Target, an Excalibur calcium-binding domain-containing protein from Rhodovulum sulfidophilum: MRHRAILLACLFAAACAPATPPAPNHAPLTLAYAEADSEKLWELQATTTDSLQLLMVEAELGSRGQFASGDRYLGSRSRSSVGAYRYARSEPSLNDRNCADFPSSASVQRFFLSAGGPGFDPHGLDRDGDGNACEWGTNLREIYATRTPPVRVAPRVESRCYVGPRGGTYTITASGYKDYDGC

Starting design, a 65-residue minibinder: QPSIEELFRRERAFDRKMGRRNRSFERRLRRALASGKITREQAKERRRRFHRRMMEENEAFNASQ

Structure prediction before any mutation:
Amino acid sequence: MRHRAILLACLFAAACAPATPPAPNHAPLTLAYAEADSEKLWELQATTTDSLQLLMVEAELGSRGQFASGDRYLGSRSRSSVGAYRYARSEPSLNDRNCADFPSSASVQRFFLSAGGPGFDPHGLDRDGDGNACEWGTNLREIYATRTPPVRVAPRVESRCYVGPRGGTYTITASGYKDYDGC
Amino acid sequence: QPSIEELFRRERAFDRKMGRRNRSFERRLRRALASGKITREQAKERRRRFHRRMMEENEAFNASQ
Repeated sequence: MRHRAILLACLFAAACAPATPPAPNHAPLTLAYAEADSEKLWELQATTTDSLQLLMVEAELGSRGQFASGDRYLGSRSRSSVGAYRYARSEPSLNDRNCADFPSSASVQRFFLSAGGPGFDPHGLDRDGDGNACEWGTNLREIYATRTPPVRVAPRVESRCYVGPRGGTYTITASGYKDYDGC
Repeated sequence: QPSIEELFRRERAFDRKMGRRNRSFERRLRRALASGKITREQAKERRRRFHRRMMEENEAFNASQ
């Protein structure tokens, strides 16, 4: 009873708890947008020509629980990147974060970007190299599906690969955005 | 308090610097592996140390904004 019962109780308790990383992704990551008004963020989401800014702005809005504002919605300008390989991935070397450690797909995307994504993925949070960590890309597809009927994706303007500032590769979409999914 | 435009300019400049460092590191690591000067296990440890330094710099940058 003494040793076996204690061990069994510990095993069951351990089975109920996920791997215990250090405190989740709360390093003082002062993202450019953490203090910005949501109205400003939605304006940037609609107008920016910079794919890094679009990624950061959408992750911040999603972390606030703001998936749409009027006719604007997360993924409306970035959905073509979902599932498209754009960023060369080396073996991840930091194993102290995984997708299950985050309370939402928006929170993991914000952490991923603040940690140097989309081009830098030391934790392996974007294994298909599309610039969307974990379930974030699935979330963007779901938002799109609820706001429009299924339609064909617009054709790409060019398939030539380019290299982004953090070493990620991309193509240019028909709408003129960097699509880190094309390489 | 700096403007959102200034905060983004700082982020982009930092991103460019870190991107150059990462590409240079991976190129050197790949060459060392290909030449046989290091093993796969040694490459994993070098990458782990480099990634930790990159994360520390990234956290310090974010904290300074």

The binder lays two helices against the target. Helix 1 meets target Tyr33, Lys40, Asp50, Leu52, Gln53, Met56 and Ser90. Helix 2 meets target Ser93, Leu94, Ser114, Ala115, Phe120, Pro122 and His123. All interfaces here are modelled, and every effect on binding is predicted by scoring them, not measured. Each variant is built on and compared with the template, the best design so far.

## Variant 1: F8V/K44P

F8V/K44P ranks far worse. In the template, binder Phe8 rests against target Asp50 and Gln53, while Lys44 only grazes target Glu91. The variant cannot be placed reliably. Valine removes an aromatic surface and proline may disrupt helix 2, so either could be responsible.

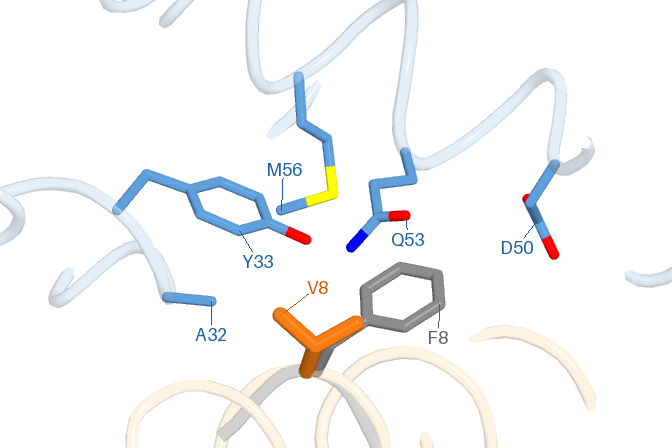
F8V laid onto the template's pose near target Asp50, Gln53 and Met56, with the old side chain gray, the new one orange and target residues blue. Each close-up shows one of several predicted models, with close polar atoms joined by dashes; the text follows the consensus of the predictions, so the two can differ.

## Variant 2: F14D/D15Y

With F14D/D15Y, predicted binding is improved. Binder position 14, in helix 1, makes no lasting contact as either residue. Asp15 touches only target Leu52, whereas Tyr15 adds Met56, Leu113 and Gly116 and hydrogen-bonds to the Leu113 backbone. The pose shifts, bringing binder Met18 against target Gly116 and Phe120. A ring plausibly suits this largely nonpolar patch better than a carboxylate, though the replacements are not tested separately. Both enter the template.

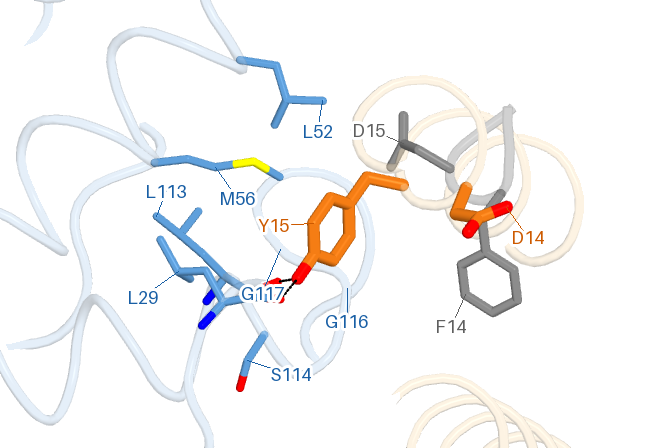
F14D/D15Y with target Leu52, Met56, Leu113 and Gly116.

## Variant 3: E5Y/E11D

Predicted binding is essentially unchanged by E5Y/E11D. In helix 1, Glu5 gives up its salt bridge to target Lys40, and Tyr5 finds no regular partner. As the pose moves, position 11 trades target Thr30 for Leu29. The salt bridge appears dispensable, unless the other change compensates. The template stays.

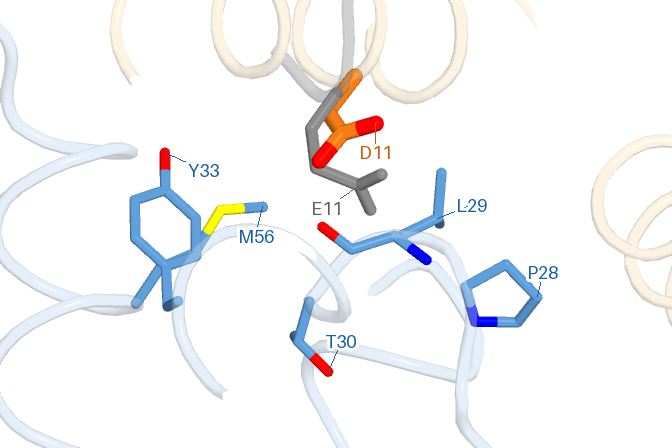
E11D beside target Leu29 and Thr30.

## Variant 4: Y15L/H51Y

Y15L/H51Y comes out far behind in the prediction, and its placement is uncertain. Leucine cannot make Tyr15's hydrogen bond. In helix 2, His51 hydrogen-bonds to target Ser93 and nestles against Leu94, Phe120 and Pro122, where tyrosine may be too large. With both helices altered, the cause is unresolved.

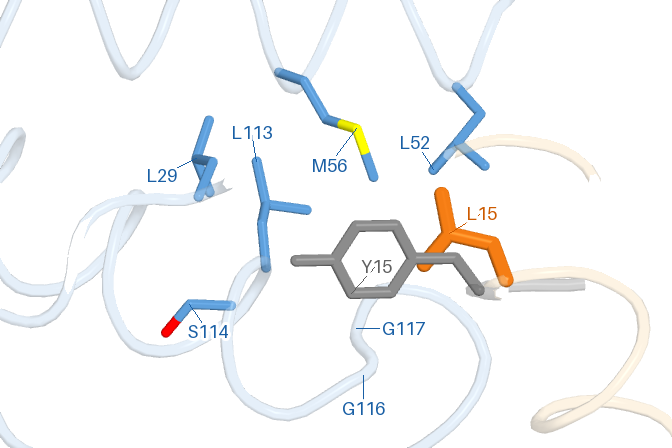
Y15L laid onto the template's pose near target Leu52, Met56 and Leu113.

## Variant 5: E26D

E26D is inferior by the score. Binder Glu26, in helix 1, lies against target Ser90 and hydrogen-bonds to it, while Asp26 hardly reaches it. The charge is the same, so the missing methylene, and hence reach, is the likely explanation.

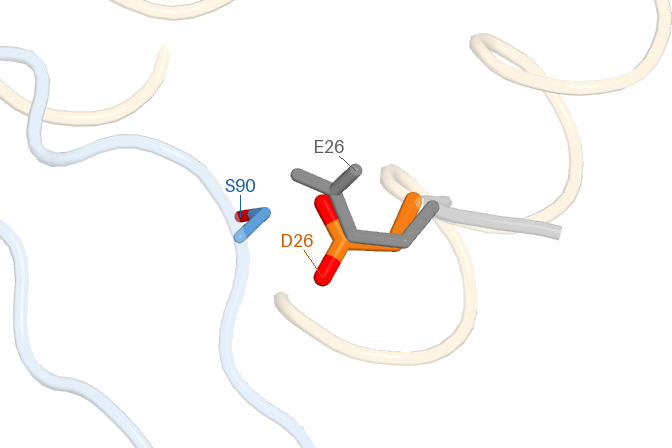
E26D next to target Ser90.

## Variant 6: M55H

M55H is predicted to be very harmful. Met55 in helix 2 fits against target Ala115, Pro122 and His123, and with histidine no dependable binding mode emerges. A flexible, nonpolar chain probably adapts to this site in a way that a rigid, polar ring cannot.

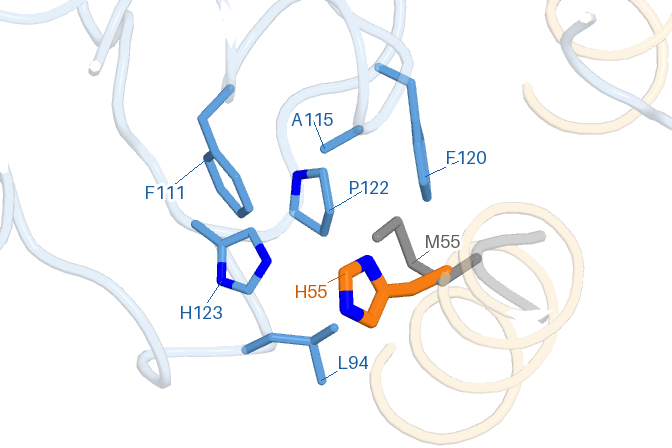
M55H among target Ala115, Phe120, Pro122 and His123.

## Variant 7: L7A/R47G

For L7A/R47G, predicted binding is sharply reduced. The template's Leu7 touches target Ala32 from helix 1, and its Arg47 touches target Ser93 from helix 2. The variant has no trustworthy pose. Both replacements remove contact surface, and glycine may also loosen the helix.

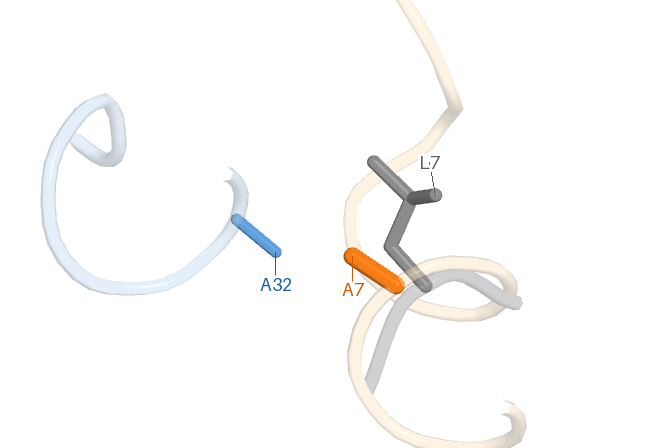
L7A laid onto the template's pose near target Ala32.

## Variant 8: R21K/N62Q

R21K/N62Q ranks far better. Binder position 21, in helix 1, has no consistent target contact before or after. Asn62, late in helix 2, also has none, but the longer Gln62 reaches target Leu29 and hydrogen-bonds to the Ser114 backbone. That added reach may explain the gain, although it is not isolated from R21K.

The binder also resettles. Its Tyr15 gains target Gly117 but loses Met56 and the Leu113 hydrogen bond, and its Glu11 gains target Ala32. Both replacements are carried forward.

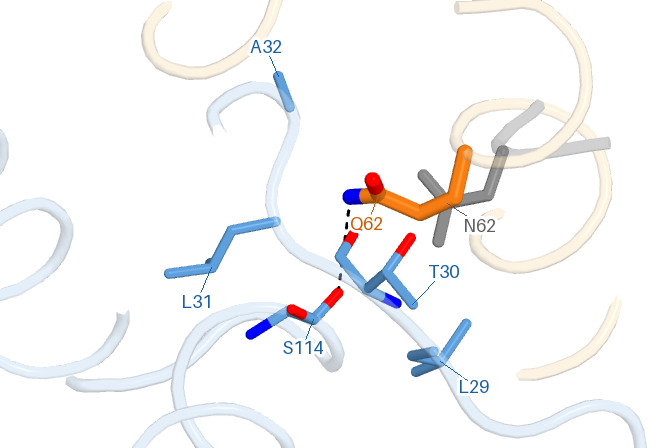
N62Q with target Leu29 and Ser114.

## Variant 9: E11F

E11F comes out ahead in the prediction. Binder Glu11 lies against target Ala32 and Met56, whereas Phe11 contacts Leu29, Leu52, Met56 and Ser114. Putting a hydrophobic ring in place of a charge among these mostly nonpolar residues is the likely benefit. Further along helix 1, Tyr15 gains a hydrogen bond to the backbone of target Cys183, and Arg16 meets target Asp181. This becomes the template.

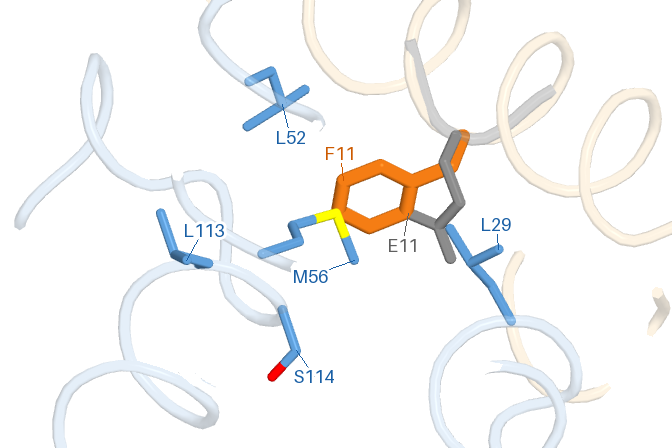
E11F near target Leu29, Leu52 and Met56, with the old binder laid onto the new pose.

## Variant 10: F11V/R47H

By the score, F11V/R47H is much inferior. Of Phe11's partners, Val11 keeps only target Leu29. His47 keeps target Ser93 but loses Arg47's contact with Glu91. The pose shifts, and binder Tyr15 and Arg16 lose target Cys183 and Asp181. Valine looks too small to span the patch, but R47H may share the blame.

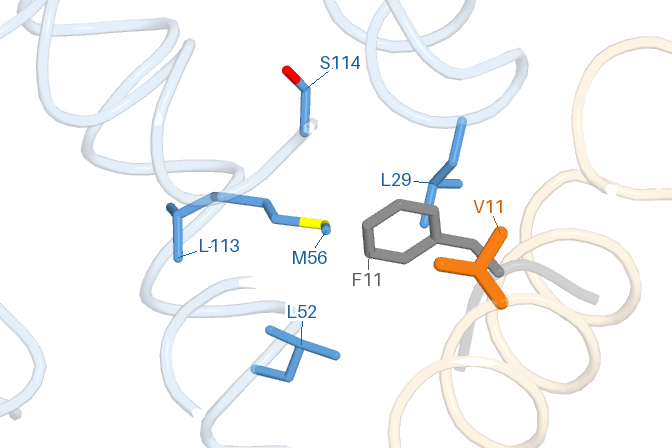
F11V facing target Leu29, Leu52 and Met56.

## Variant 11: R27N/R47W

R27N/R47W ranks much worse. Arg27 in helix 1 only brushes target Arg166, and Asn27 has no stable contact. Trp47 retains target Ser93 but not Glu91, an acidic neighbour that presumably suits arginine better. Binder Arg52 gains a salt bridge to target Asp96, but helix 1 loses contacts with target Ser114, Asp181 and Cys183.

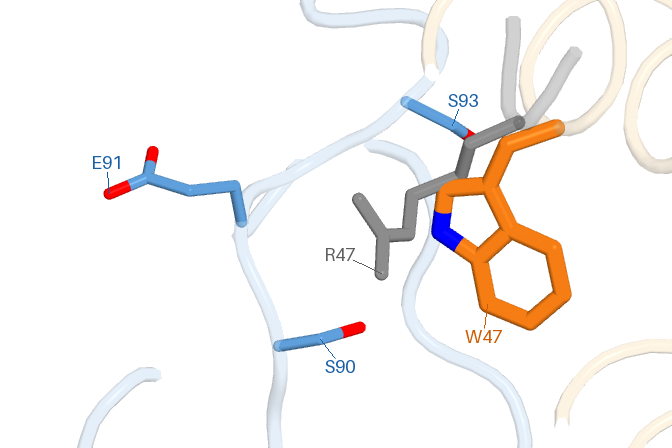
R47W beside target Glu91 and Ser93.

## Variant 12: E59Y

E59Y is predicted to be harmless, with no clear gain. Glu59 in helix 2 has no persistent partner, while Tyr59 lies against target His26 and Leu29. In the shifted pose, however, binder Phe11 leaves target Leu29, Leu52 and Met56 for Leu31. Gains and losses may cancel, and the template is unchanged.

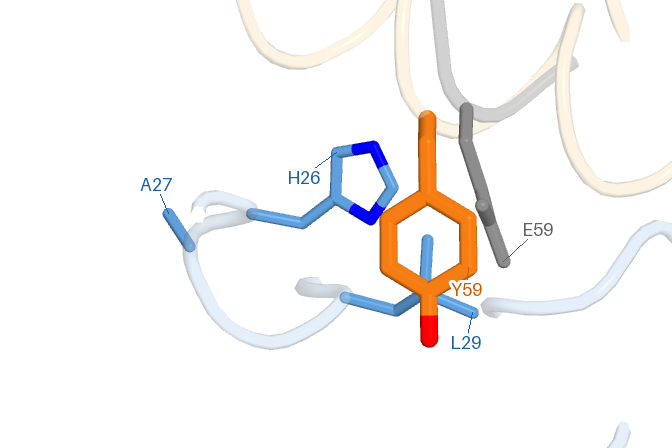
E59Y with target His26 and Leu29.

## Variant 13: I4V/R47Y

Predicted binding falls steeply with I4V/R47Y. Ile4, early in helix 1, contacts target Ala32 and Tyr33 in the template, and Arg47 contacts target Glu91 and Ser93. The variant yields no reliable pose. Losing arginine's charge is the larger chemical change and the likelier cause, though this pair cannot establish it.

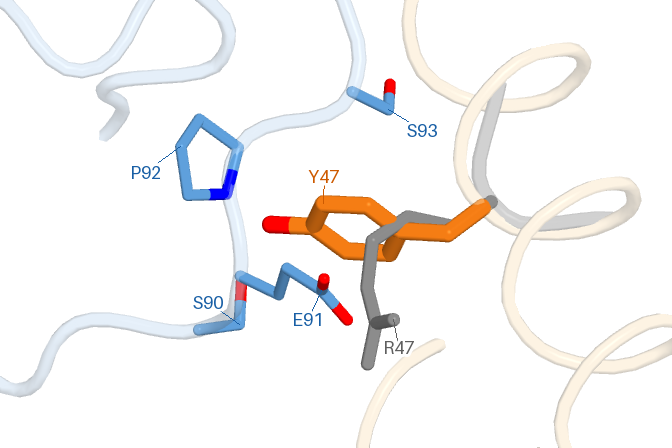
R47Y laid onto the template's pose near target Glu91 and Ser93.

## Variant 14: Y15M/H51F

Y15M/H51F falls far behind in the prediction, without a well-defined pose. By now binder Tyr15 covers target Leu52 and the Gly116–Gly119 loop, hydrogen-bonding to the backbones of Gly119 and Cys183. Methionine lacks its ring and hydroxyl, and phenylalanine cannot make binder His51's hydrogen bond to target Ser93. Either loss could matter.

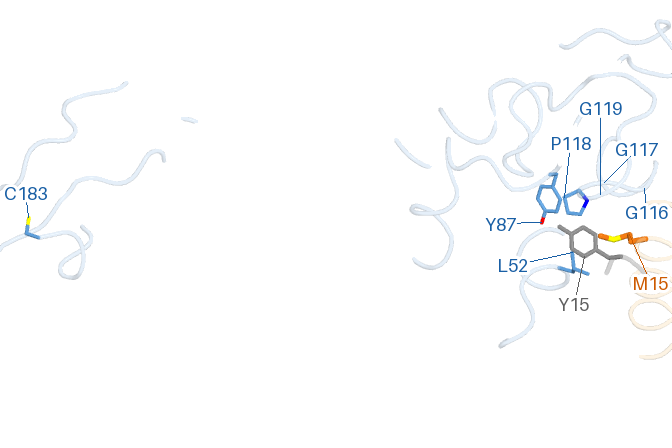
Y15M near target Leu52, Gly116–Gly119 and Cys183.

## Variant 15: I4A

I4A ranks about level with the template. Binder Ala4 keeps target Tyr33 and loses Ala32, while binder Phe8 picks up Tyr33 as well. A few other contacts lapse, including Tyr15's bond to target Cys183. Position 4 seems not to need bulk, which strengthens the suspicion of R47Y in variant 13. The template keeps Ile4.

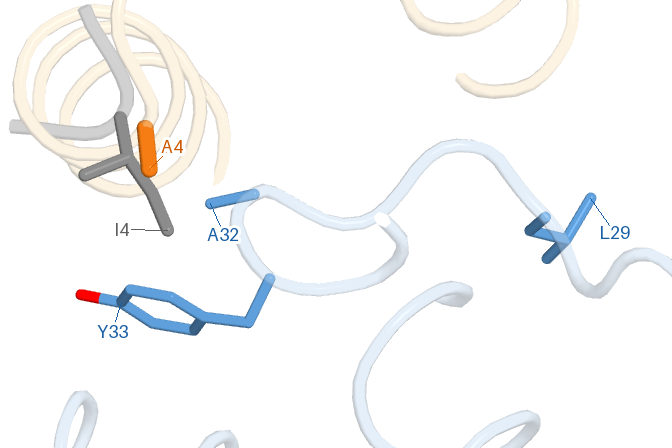
I4A beside target Ala32 and Tyr33.

## Variant 16: F11E/K44Y

F11E/K44Y is predicted to be strongly harmful. Binder Glu11 touches only target Thr30, abandoning Phe11's hydrophobic patch. Position 44 goes from glancing contact with target Glu91 to resting on Ser93, and the pose moves. Since F11E undoes a replacement that was favorable alone, it probably contributes, while the share of K44Y is unknown.

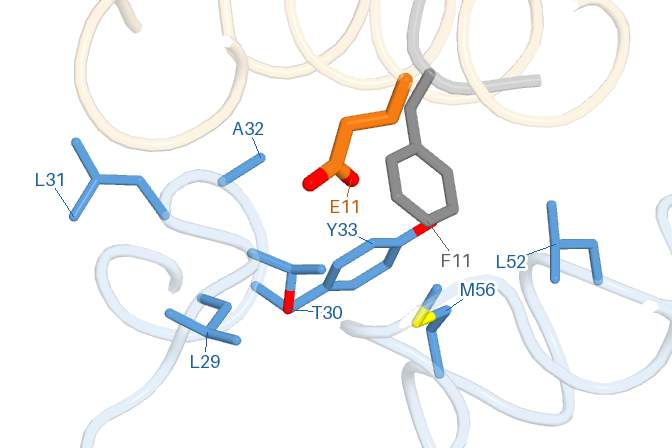
F11E near target Leu29, Thr30, Leu52 and Met56.

## Variant 17: R23H

R23H leaves predicted binding about the same. Arg23 in helix 1 lies on target Thr169 and hydrogen-bonds to the Tyr180 backbone. His23 instead touches target Val163 and Gly167, and binder Arg27 gains a hydrogen bond to the backbone of target Pro165. This region seems to accept alternative contacts. The template keeps Arg23.

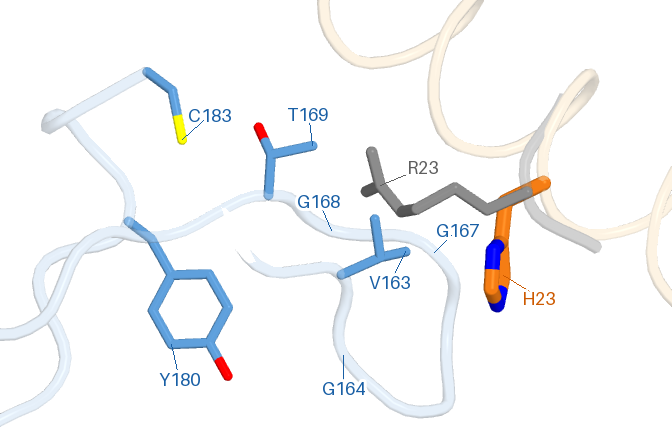
R23H with target Val163, Gly167, Thr169 and Tyr180.

## Variant 18: Y15T/N22I

Y15T/N22I is far inferior by the score. In a shifted pose, binder Thr15 touches only target Tyr87, losing Tyr15's loop contacts and hydrogen bonds. Further along helix 1, Asn22 contacts target Phe120, whereas Ile22 moves to Ala88, Arg89 and Ser90. Threonine is probably too short to stand in for tyrosine, though N22I may also displace the helix.

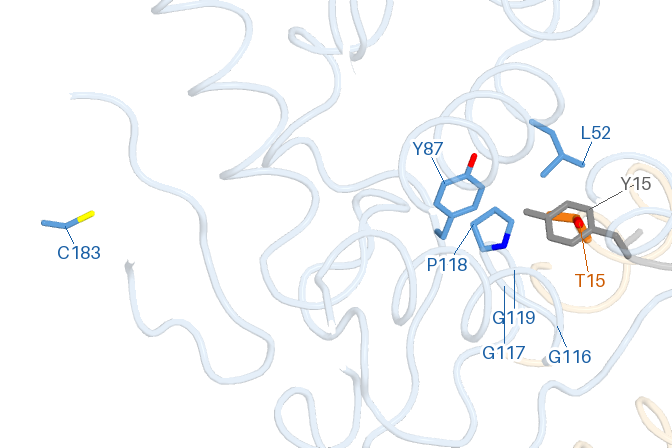
Y15T near target Leu52, Tyr87 and Gly116–Gly119.

## What the predictions favor

The best design is variant 9, which carries E11F/F14D/D15Y/R21K/N62Q. It ranks far better than the start, and its interface is predicted with confidence.

Final sequence: QPSIEELFRRFRADYRKMGRKNRSFERRLRRALASGKITREQAKERRRRFHRRMMEENEAFQASQ

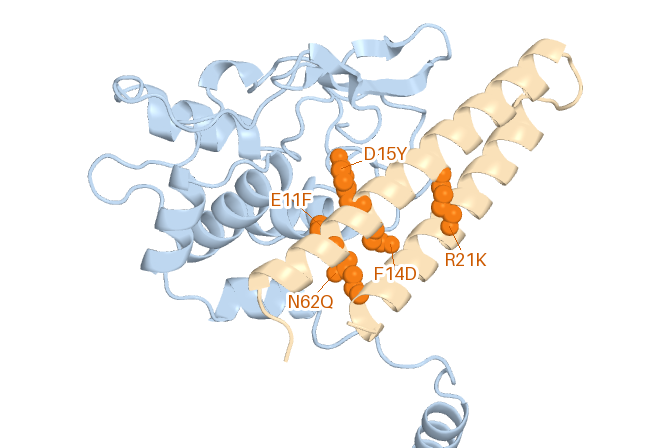
The final complex, with the target pale blue, the binder pale orange and side chains that differ from the start as orange spheres.

On helix 1, the predictions favor aromatic side chains. Binder Phe8 and Phe11 share the hydrophobic patch of target Leu29, Leu52 and Met56, and Tyr15 offers both a ring and hydrogen bonding to the Gly116–Gly119 loop. Glu26 is preferred to aspartate for reaching target Ser90.

On helix 2, they favor flexible, nonpolar Met55 against target Ala115 and His123, polar His51 between Ser93 and Phe120, long, positive Arg47 near Glu91, and Gln62 reaching the Ser114 backbone. The evidence is direct for binder positions 11, 26 and 55, and rests on paired replacements for the others. Positions 4, 23 and 59, and probably 5, tolerate the changes tried.

The predictions argue against a small or acidic residue in place of Phe11, shortening Glu26 and putting histidine at 55. Every variant that replaces Phe8, Tyr15, Arg47 or His51 also ranks far worse, so these are best kept. New contacts appear to help only when they do not cost the central packing.